# Mutating a nanobody against a Lactobacillaceae heme-binding protein

The starting design was a nanobody (VHH) modelled against a mostly helical patch of a heme-binding protein from Lactobacillaceae, which it met with all three CDR loops and part of its framework. Nothing was measured in a lab: the structures were computed, and each outcome was judged from the predicted interface.

The target sequence, possibly a single domain of the protein: MTKYVQNRQDITLVLASQMISYGIKQATANNVQVSISVINMSGKLKAFVQMDDAAPVSVQVAIDKATSAVLLQDDSGVFESFVNDGQPAMMTTPGVLPLRGGVPIRINNSIIGAVGVSGSTSEGDLALSRSIAIYANKLIEDNQ

The starting nanobody: EVQLVESGGGLVQAGGSLRLSCVASGIDIKNNIMAWYRQPPGNERDWVATIVDEDAEYADSVKGRFTVSRDNAKNTLYLQMNSLEPEDTATYYCWDGAYQIWGQGTLVTVSS

In silico complex, binder last:
């Protein structure tokens, strides 16, 4: 049977809001001030926070990291590695930022959105994004 | 005073196993976000695994073969590496998120 349309899951506000609240808690526990964004499957901002002492540059960077993860359908750090490992022309790819810290949220084999963090070191940003994604997966599993 | 010290690296045949340890001193790792990274020869440092409380996430290349865990009583993070392949050859680094510090690294060489 030919399919002309398909269904695609997208992150809800309830989950995105809980991800933001958890992210603030984790950033505070790790003594960093960050911006945290949640991007939906349309590549649009679903939820966002800038912690009071997070540098202004972190706002757009957090959004762009998560947006990149949705557009790439993979961690933004994979794209960073392509650029750094000798493919610098990849920096011209429209709409993607080659910086780690954007992590997709997955259900089984499907991505439903992404989280992005900016404001600490690159490793710190990634660690926070990973922790938020782990938390989101736990919430999804516990709701089944 | 504050440091992370990795150990347990060495030479191992393909298919073998190693367990890396990361002992923290001057800090308490309980409840910290912790991670393992690795740097293959001539390449940049790659993310391997992250642990938050008792939950963990792994890079696709190591999922199912590597397990991260921690023993809060010993203030130690572990990386159990099974089914090792030559592509796993790297210097492995422990990282603590609360203090954003690195260990010195421990070399793992997997011979074919």
């Amino acid at each position: 049977m030919t399919k002309y349309v398909q269904n695609r899951q997208d992150i809800t506000l309830v989950l995105a809001s809980q991800m933001i609240s958890y992210g603030i808690k984790q950033a505070t526990a790790n003594n960093v001030q960050v911006s945290i964004s949640v991007i939906n499957m349309s590549g649009k901002l679903k939820a966002f926070v800038q912690m009071d002492d997070a540098a202004p540059v972190s706002v757009q960077v957090a959004i762009d990291k998560a947006t990149s993860a949705v557009l790439l359908q993979d961690d933004s750090g994979v794209f960073e590695s392509f650029v750094n490992d000798g493919q610098p022309a990849m920096m011209t790819t429209p709409g993607v930022l080659p910086l780690r810290g954007g992590v997709p949220i997955r259900i089984n084999n499907s991505i439903i959105g992404a989280v992005g963090v900016s404001g600490s070191t690159s490793e710190g940003d990634l660690a926070l994004s990973r922790s938020i994604a782990i938390y989101a997966n736990k919430l999804i599993e516990d709701n089944q | 005073e504050v440091q992370l010290v990795e150990s347990g690296g060495g030479l191992v045949q393909a298919g073998g196993s190693l367990r890396l340890s990361c002992v923290a001193s001057g800090i308490d790792i309980k409840n910290n976000i912790m991670a393992w990274y690795r740097q293959p020869p001539g390449n940049e440092r790659d993310w391997v695994a992250t642990i938050v409380d008792e939950d963990a996430e792994y890079a696709d290349s190591v999922k199912g073969r590597f397990t991260v865990s921690r023993d809060n009583a010993k203030n130690t993070l572990y990386l159990q590496m099974n089914s090792l392949e030559p592509e796993d050859t790297a210097t492995y680094y422990c990282w603590d998120g609360a203090y954003q510090i690195w260990g010195q690294g421990t070399l793992v060489t997997v011979s074919s």

Residues are numbered sequentially along each chain, with no antibody numbering scheme.

Most contacts fell along one target helix. At one end, the binder's Y37, W95 and W102 gathered around target E123. In the middle, binder I33, W47, T50 and V52 lay over target L126, A127, R130 and S131. Binder E57 and D55 formed salt bridges with target R130 and K138, respectively, while CDR3 made hydrogen bonds to target T121 and N30. Each new design was made from, and compared with, the best so far, called the baseline.

1. Q100P, in CDR3, gave a predicted loss. The glutamine had rested against target T121 and hydrogen-bonded to it, and with proline the nanobody could not be placed reliably. Proline has no side-chain amide and restricts the backbone, either of which may have mattered. The starting design remained the baseline.

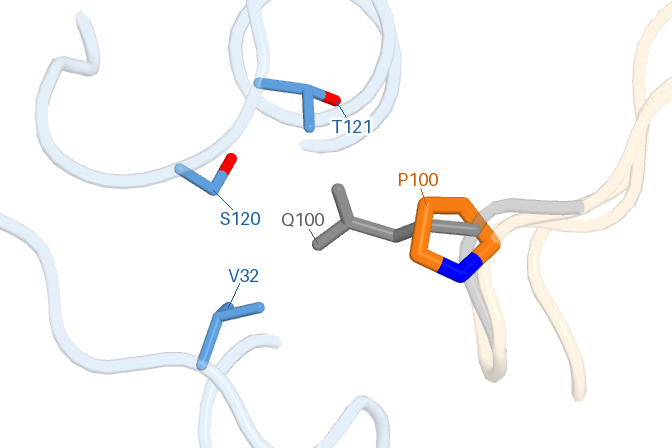
Q100P near target V32, S120 and T121, with the old side chain in gray, the new one in orange and target residues in blue. Here and below, any dashes link polar atoms that lie close in one sampled model; a bond that most other predictions lack is treated as absent in the text.

2. T50Y/D55G, both in CDR2, brought a large predicted gain. Threonine had touched only target R130, whereas the larger tyrosine also reached A127. Glycine gave up the salt bridge to target K138 and most of the contact with I134. Next door, binder E54 settled against target Y22 and Y135 and hydrogen-bonded to Y22, while binder E44 lost its hydrogen bond to target N84. Wider coverage of the helix and a more pliable loop could both have helped, but their effects were not separated. This design became the baseline.

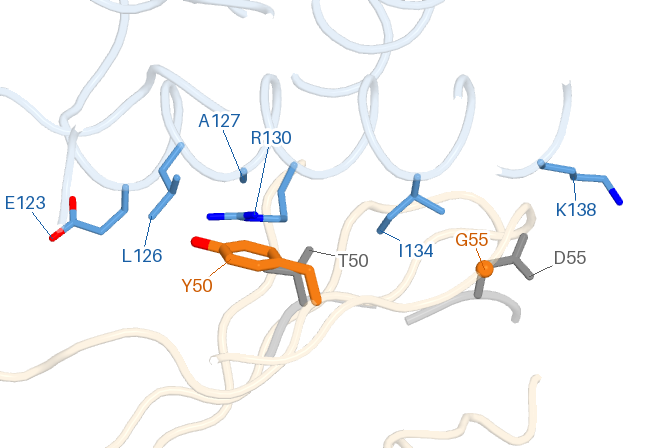
T50Y/D55G with target E123, L126, A127, R130, I134 and K138.

3. I33K, in CDR1, produced a large predicted loss. Isoleucine had nestled against target A127, L128 and S131, and lysine left no dependable binding arrangement. This largely nonpolar spot probably offers too little to compensate for burying a charge.

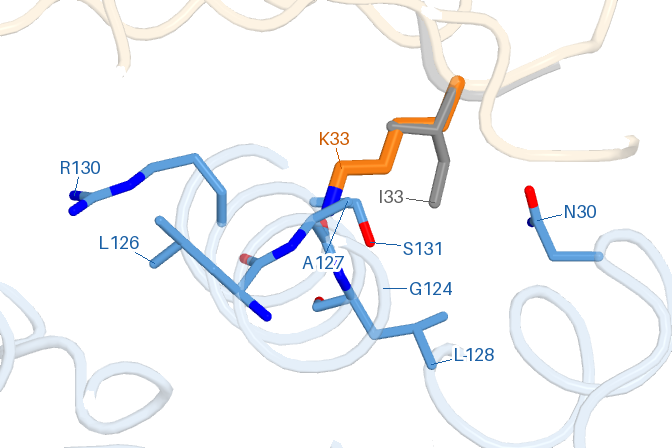
I33K overlaid on the baseline's pose, near target A127, L128 and S131.

4. With E54D, the result was a large predicted loss. Aspartate kept the charge and the hydrogen bond to target Y22, but no longer lay against Y22, Y135 and K138. Binder A98 picked up some contact with target N30. Glutamate's extra methylene apparently supplied packing that the hydrogen bond alone could not replace.

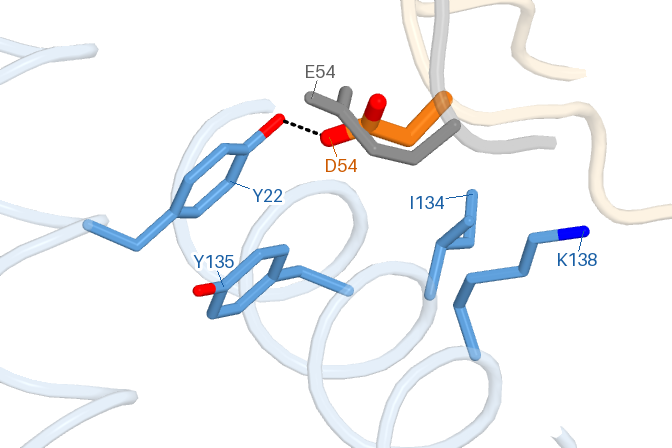
E54D beside target Y22, I134, Y135 and K138.

5. Y50K/E54D came out as a large predicted loss. The baseline's Y50 had covered target A127 and R130, and its E54 had engaged target Y22, Y135 and K138, but this design had no trustworthy placement. A lysine beside target R130 may be repelled, although E54D had already been costly without it.

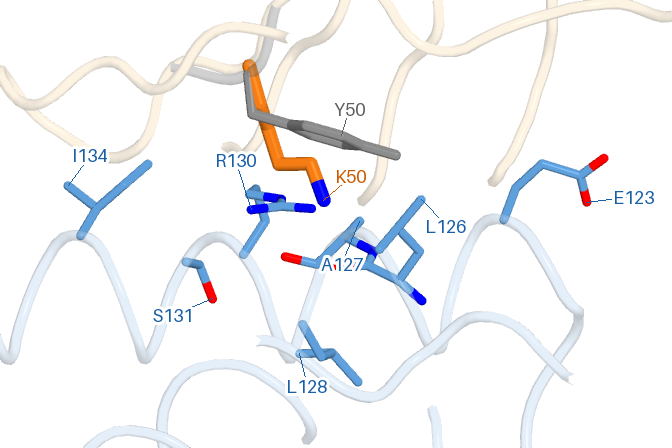
Y50K overlaid on the baseline's pose, near target L126, A127 and R130.

6. G55R led to a large predicted loss. Glycine had only grazed target I134, yet with arginine the model could not settle on a complex. The loop may need glycine's backbone freedom, and a positive charge near target K138 could have added to the cost.

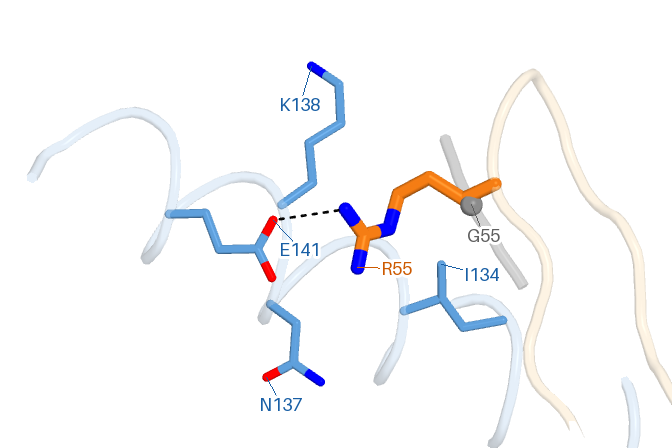
G55R with target I134, N137, K138 and E141.

7. Pairing a CDR2 mutation with one in CDR3, A56F/A98P scored a large predicted loss. Phenylalanine, like alanine, hardly reached target I134. Proline, which has no backbone NH, leaned on target N30 without the earlier backbone hydrogen bond. Binder E54 also came away from target Y22, and binder I33 from target L128. Either mutation could have been responsible.

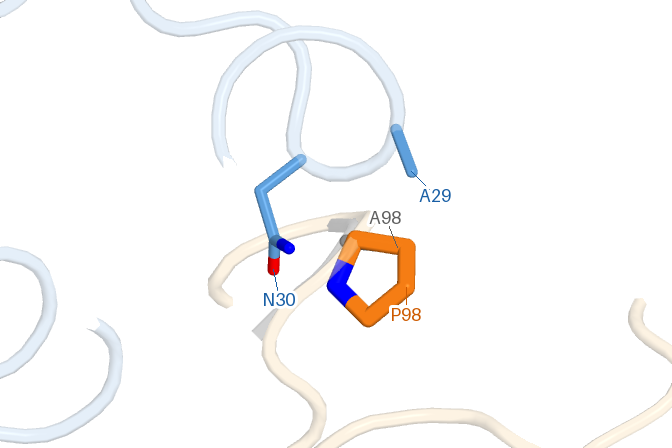
A98P next to target A29 and N30.

8. G55F caused a large predicted loss. The ring reached target I134 and K138, well beyond glycine's faint contact. However, binder I33 left target S131, binder V52 left target I134, and the hydrogen bond to target Y22 passed from binder E54 to D53. New contacts with target N30 did not make up the difference. Bulk here seems to have shifted the neighboring residues out of a better fit.

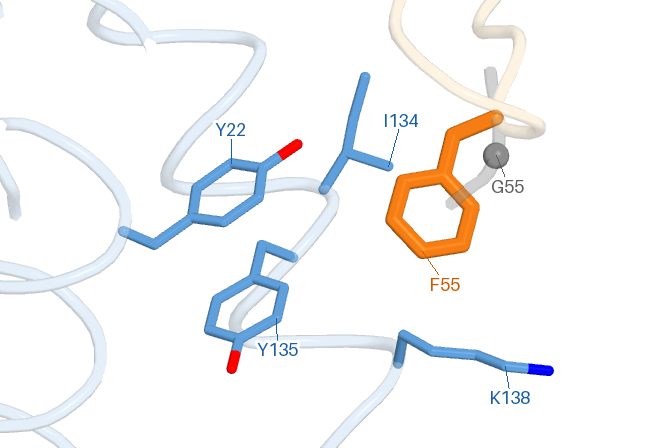
G55F among target Y22, I134, Y135 and K138.

9. For G55M/E57V, the predicted loss was large. Methionine lay against target I134, and valine still touched target R130 and I134 but could not form the salt bridge. The surrounding contacts rearranged just as with G55F, which suggests the same problem of bulk, possibly compounded by the missing charge.

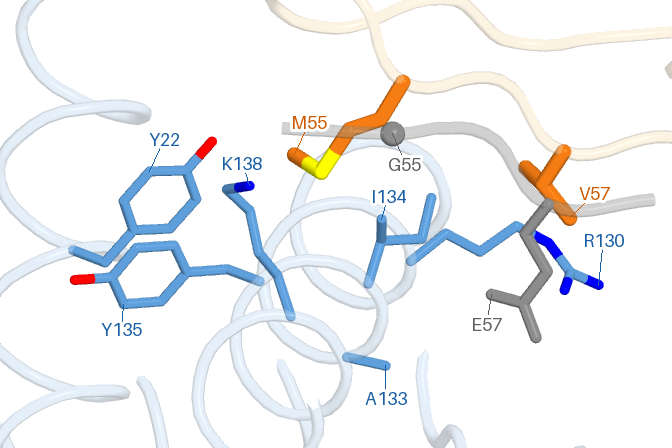
G55M/E57V with target Y22, R130, I134, Y135 and K138.

10. V52H, in CDR2, returned a large predicted loss. Histidine kept valine's contacts with target S131 and I134 and added R130. Binder D53 and the I33 backbone found new hydrogen bonds, but I33 lost target S131 and binder E54 lost its bond to target Y22. The larger, more polar ring probably fitted the helix less neatly than valine.

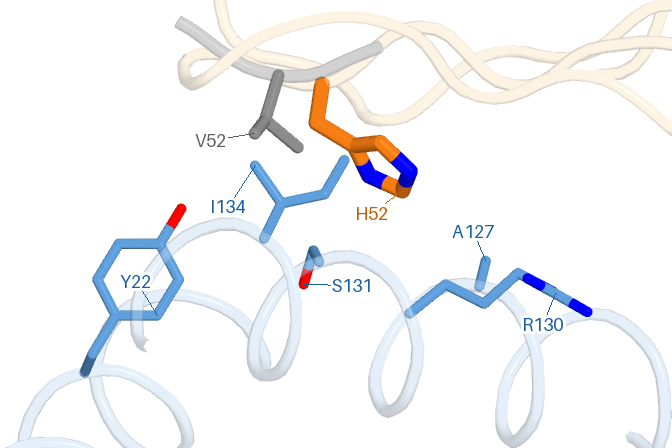
V52H near target Y22, R130, S131 and I134.

11. In CDR3, G97R resulted in a large predicted loss. Glycine had just brushed target N30, and the arginine design had no reliable position on the target. There may be too little room for a long side chain here. The baseline was still T50Y/D55G.

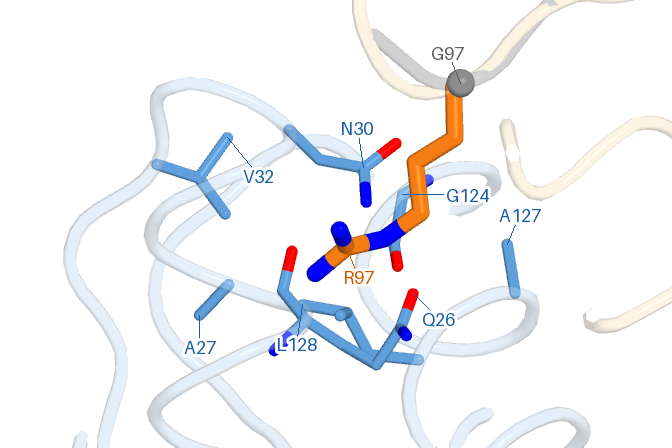
G97R overlaid on the baseline's pose, near target N30, G124, A127 and L128.

12. E57D yielded a predicted gain. Aspartate kept the salt bridge to target R130 and the contact with I134, while no longer pressing against R130 itself. The shorter acid may hold the same charge pair with less side-chain freedom to give up, though the contacts do not establish why it did better. E57D joined the baseline.

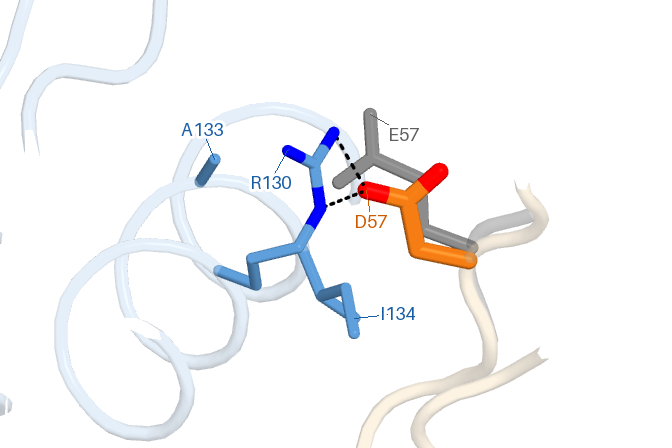
E57D beside target R130, A133 and I134.

13. Replacing two acids at once, E54K/D57V gave a large predicted loss. Lysine still lay along target Y22, Y135 and K138, but made no hydrogen bond to Y22, which bonded to binder D53 instead. Valine touched target R130 and I134 without a salt bridge, and binder I33 lost target S131. Acids likely suit this positively charged stretch, though the cost cannot be divided between the mutations.

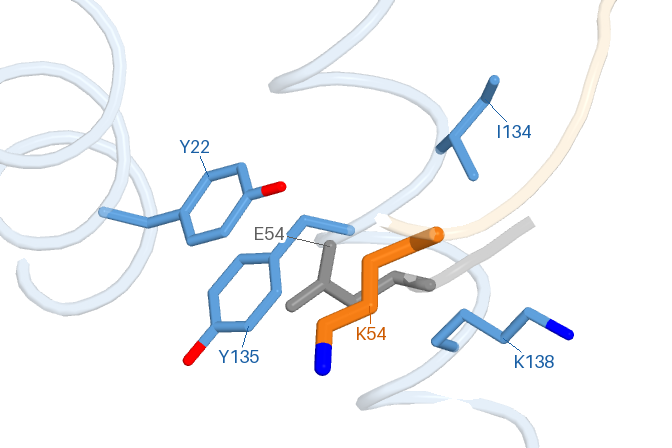
E54K with target Y22, I134, Y135 and K138.

14. G97I ended in a large predicted loss. Isoleucine contacted target N30, G124 and L128, far more than glycine had. In exchange, target N30 lost its contact with binder I33 and its hydrogen bond to the binder's A98 backbone, and binder E54 lost its bond to target Y22. Taken with G97R, this suggests that a bulky side chain here acts as a wedge.

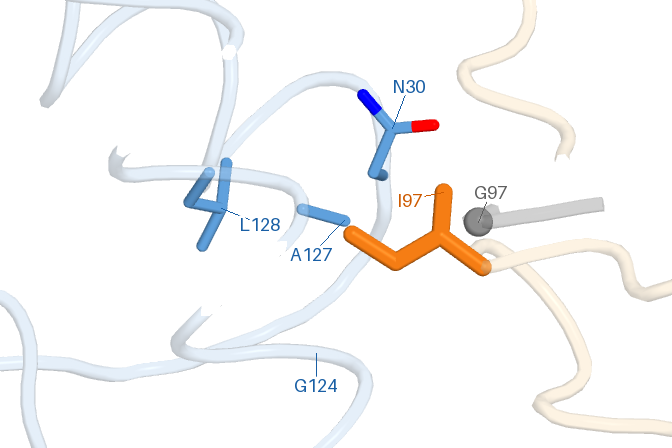
G97I among target N30, G124, A127 and L128.

15. A98K, in CDR3, delivered a predicted gain. Alanine had sat against target N30 and made a backbone hydrogen bond to it, whereas lysine only skimmed target A29, N30 and N31. Binder I33 also lost contact with target N30. These sparser contacts do not explain the improvement. A98K was carried into the baseline.

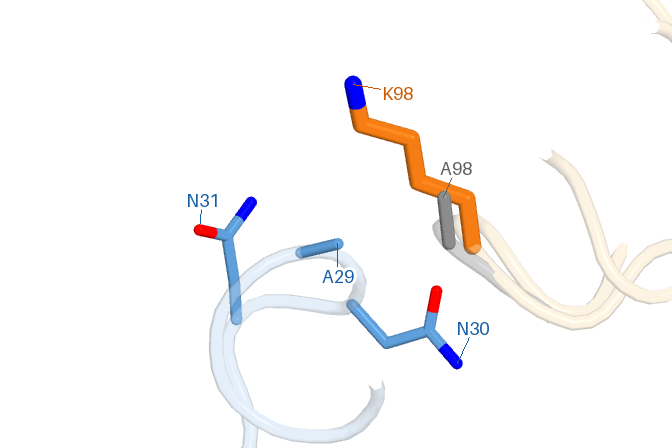
A98K next to target A29, N30 and N31.

16. V52G showed a large predicted loss. Valine had covered target S131 and I134, and glycine made no lasting contact. Binder E54 gained a salt bridge to target K138 but ceded the hydrogen bond with target Y22 to binder D53, and binder I33 slipped off target S131. With histidine also disfavored, this position appears to suit a compact nonpolar side chain.

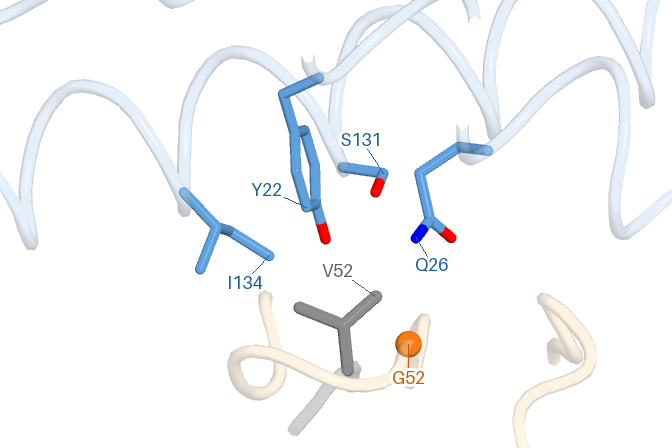
V52G near target Y22, Q26, S131 and I134.

17. The outcome of N32Y/A56P was a large predicted loss. In CDR1, tyrosine exchanged asparagine's faint contact with target N30 for a firmer one with A29, while proline stayed at the fringe of target I134. Binder I33 traded target S131 for N30, binder V52 lost target I134, and binder E54 lost its bond to target Y22. Binder E44 also approached the like-charged target E80. Either the ring or a stiffened CDR2 could have caused this shift.

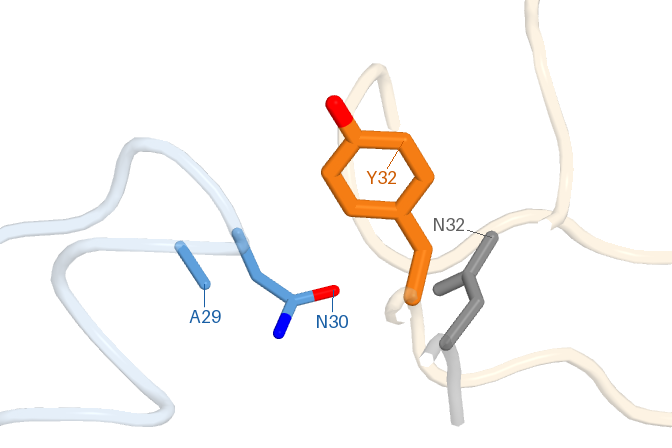
N32Y beside target A29 and N30.

18. D57F registered a large predicted loss. Phenylalanine lay against target R130 and I134, but the salt bridge was gone. Binder Y50 left target R130 and hydrogen-bonded to the backbone of target E123, binder I33 moved from target S131 to N30, and binder V52 lost target I134. As both valine designs had suggested, nonpolar contact seems a poor substitute for an acid here.

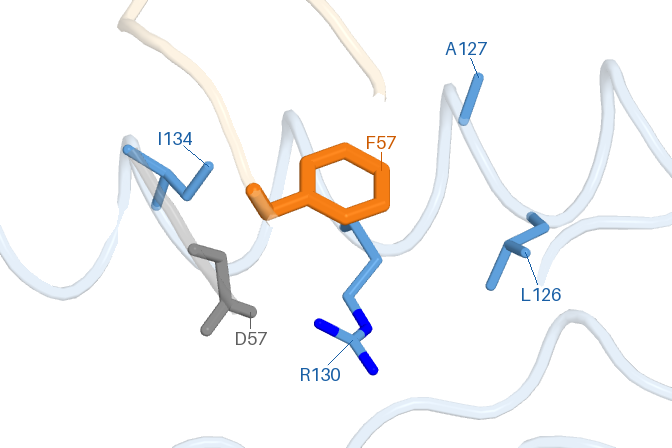
D57F with target L126, A127, R130 and I134.

The best design overall was design 15, carrying T50Y/D55G/E57D/A98K. It represented a large predicted gain over the start, and its interface was modelled with confidence.

Its sequence: EVQLVESGGGLVQAGGSLRLSCVASGIDIKNNIMAWYRQPPGNERDWVAYIVDEGADYADSVKGRFTVSRDNAKNTLYLQMNSLEPEDTATYYCWDGKYQIWGQGTLVTVSS

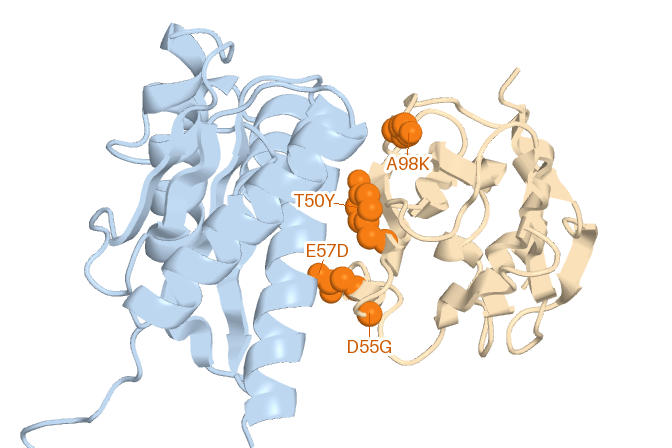
The whole final complex, with the target in pale blue, the binder in pale orange and the side chains of T50Y/D55G/E57D/A98K as orange spheres.

For this target, the predictions favored nonpolar and aromatic side chains fitted closely along the main helix. Binder I33 covered target A127, L128 and S131, a compact V52 met target S131 and I134, and binder W47 and Y50 lay over target L126 and R130, although Y50's benefit was seen only together with G55. Binder Y37, W95 and W102 surrounded target E123 but, like W47, were never varied.

Around that core, the predictions favored polar side chains of the right length. Binder position 54 preferred glutamate, which both hydrogen-bonded to target Y22 and lay against Y22, Y135 and K138. Binder position 57 preferred an acid facing target R130, with aspartate ahead of glutamate. Glutamine at binder position 100 did better than proline beside target T121, and lysine at binder position 98 helped for no evident reason.

The changes to avoid were a lysine at binder position 33, loss of the acid at 57, a ring or a gap at 52, and bulky replacements for the glycines at 55 and 97. Several larger side chains made more contacts of their own and still brought predicted losses, often as binder I33 left target S131 or binder E54 lost its bond to target Y22. The predictions favored preserving that shared fit over adding contacts at any one position.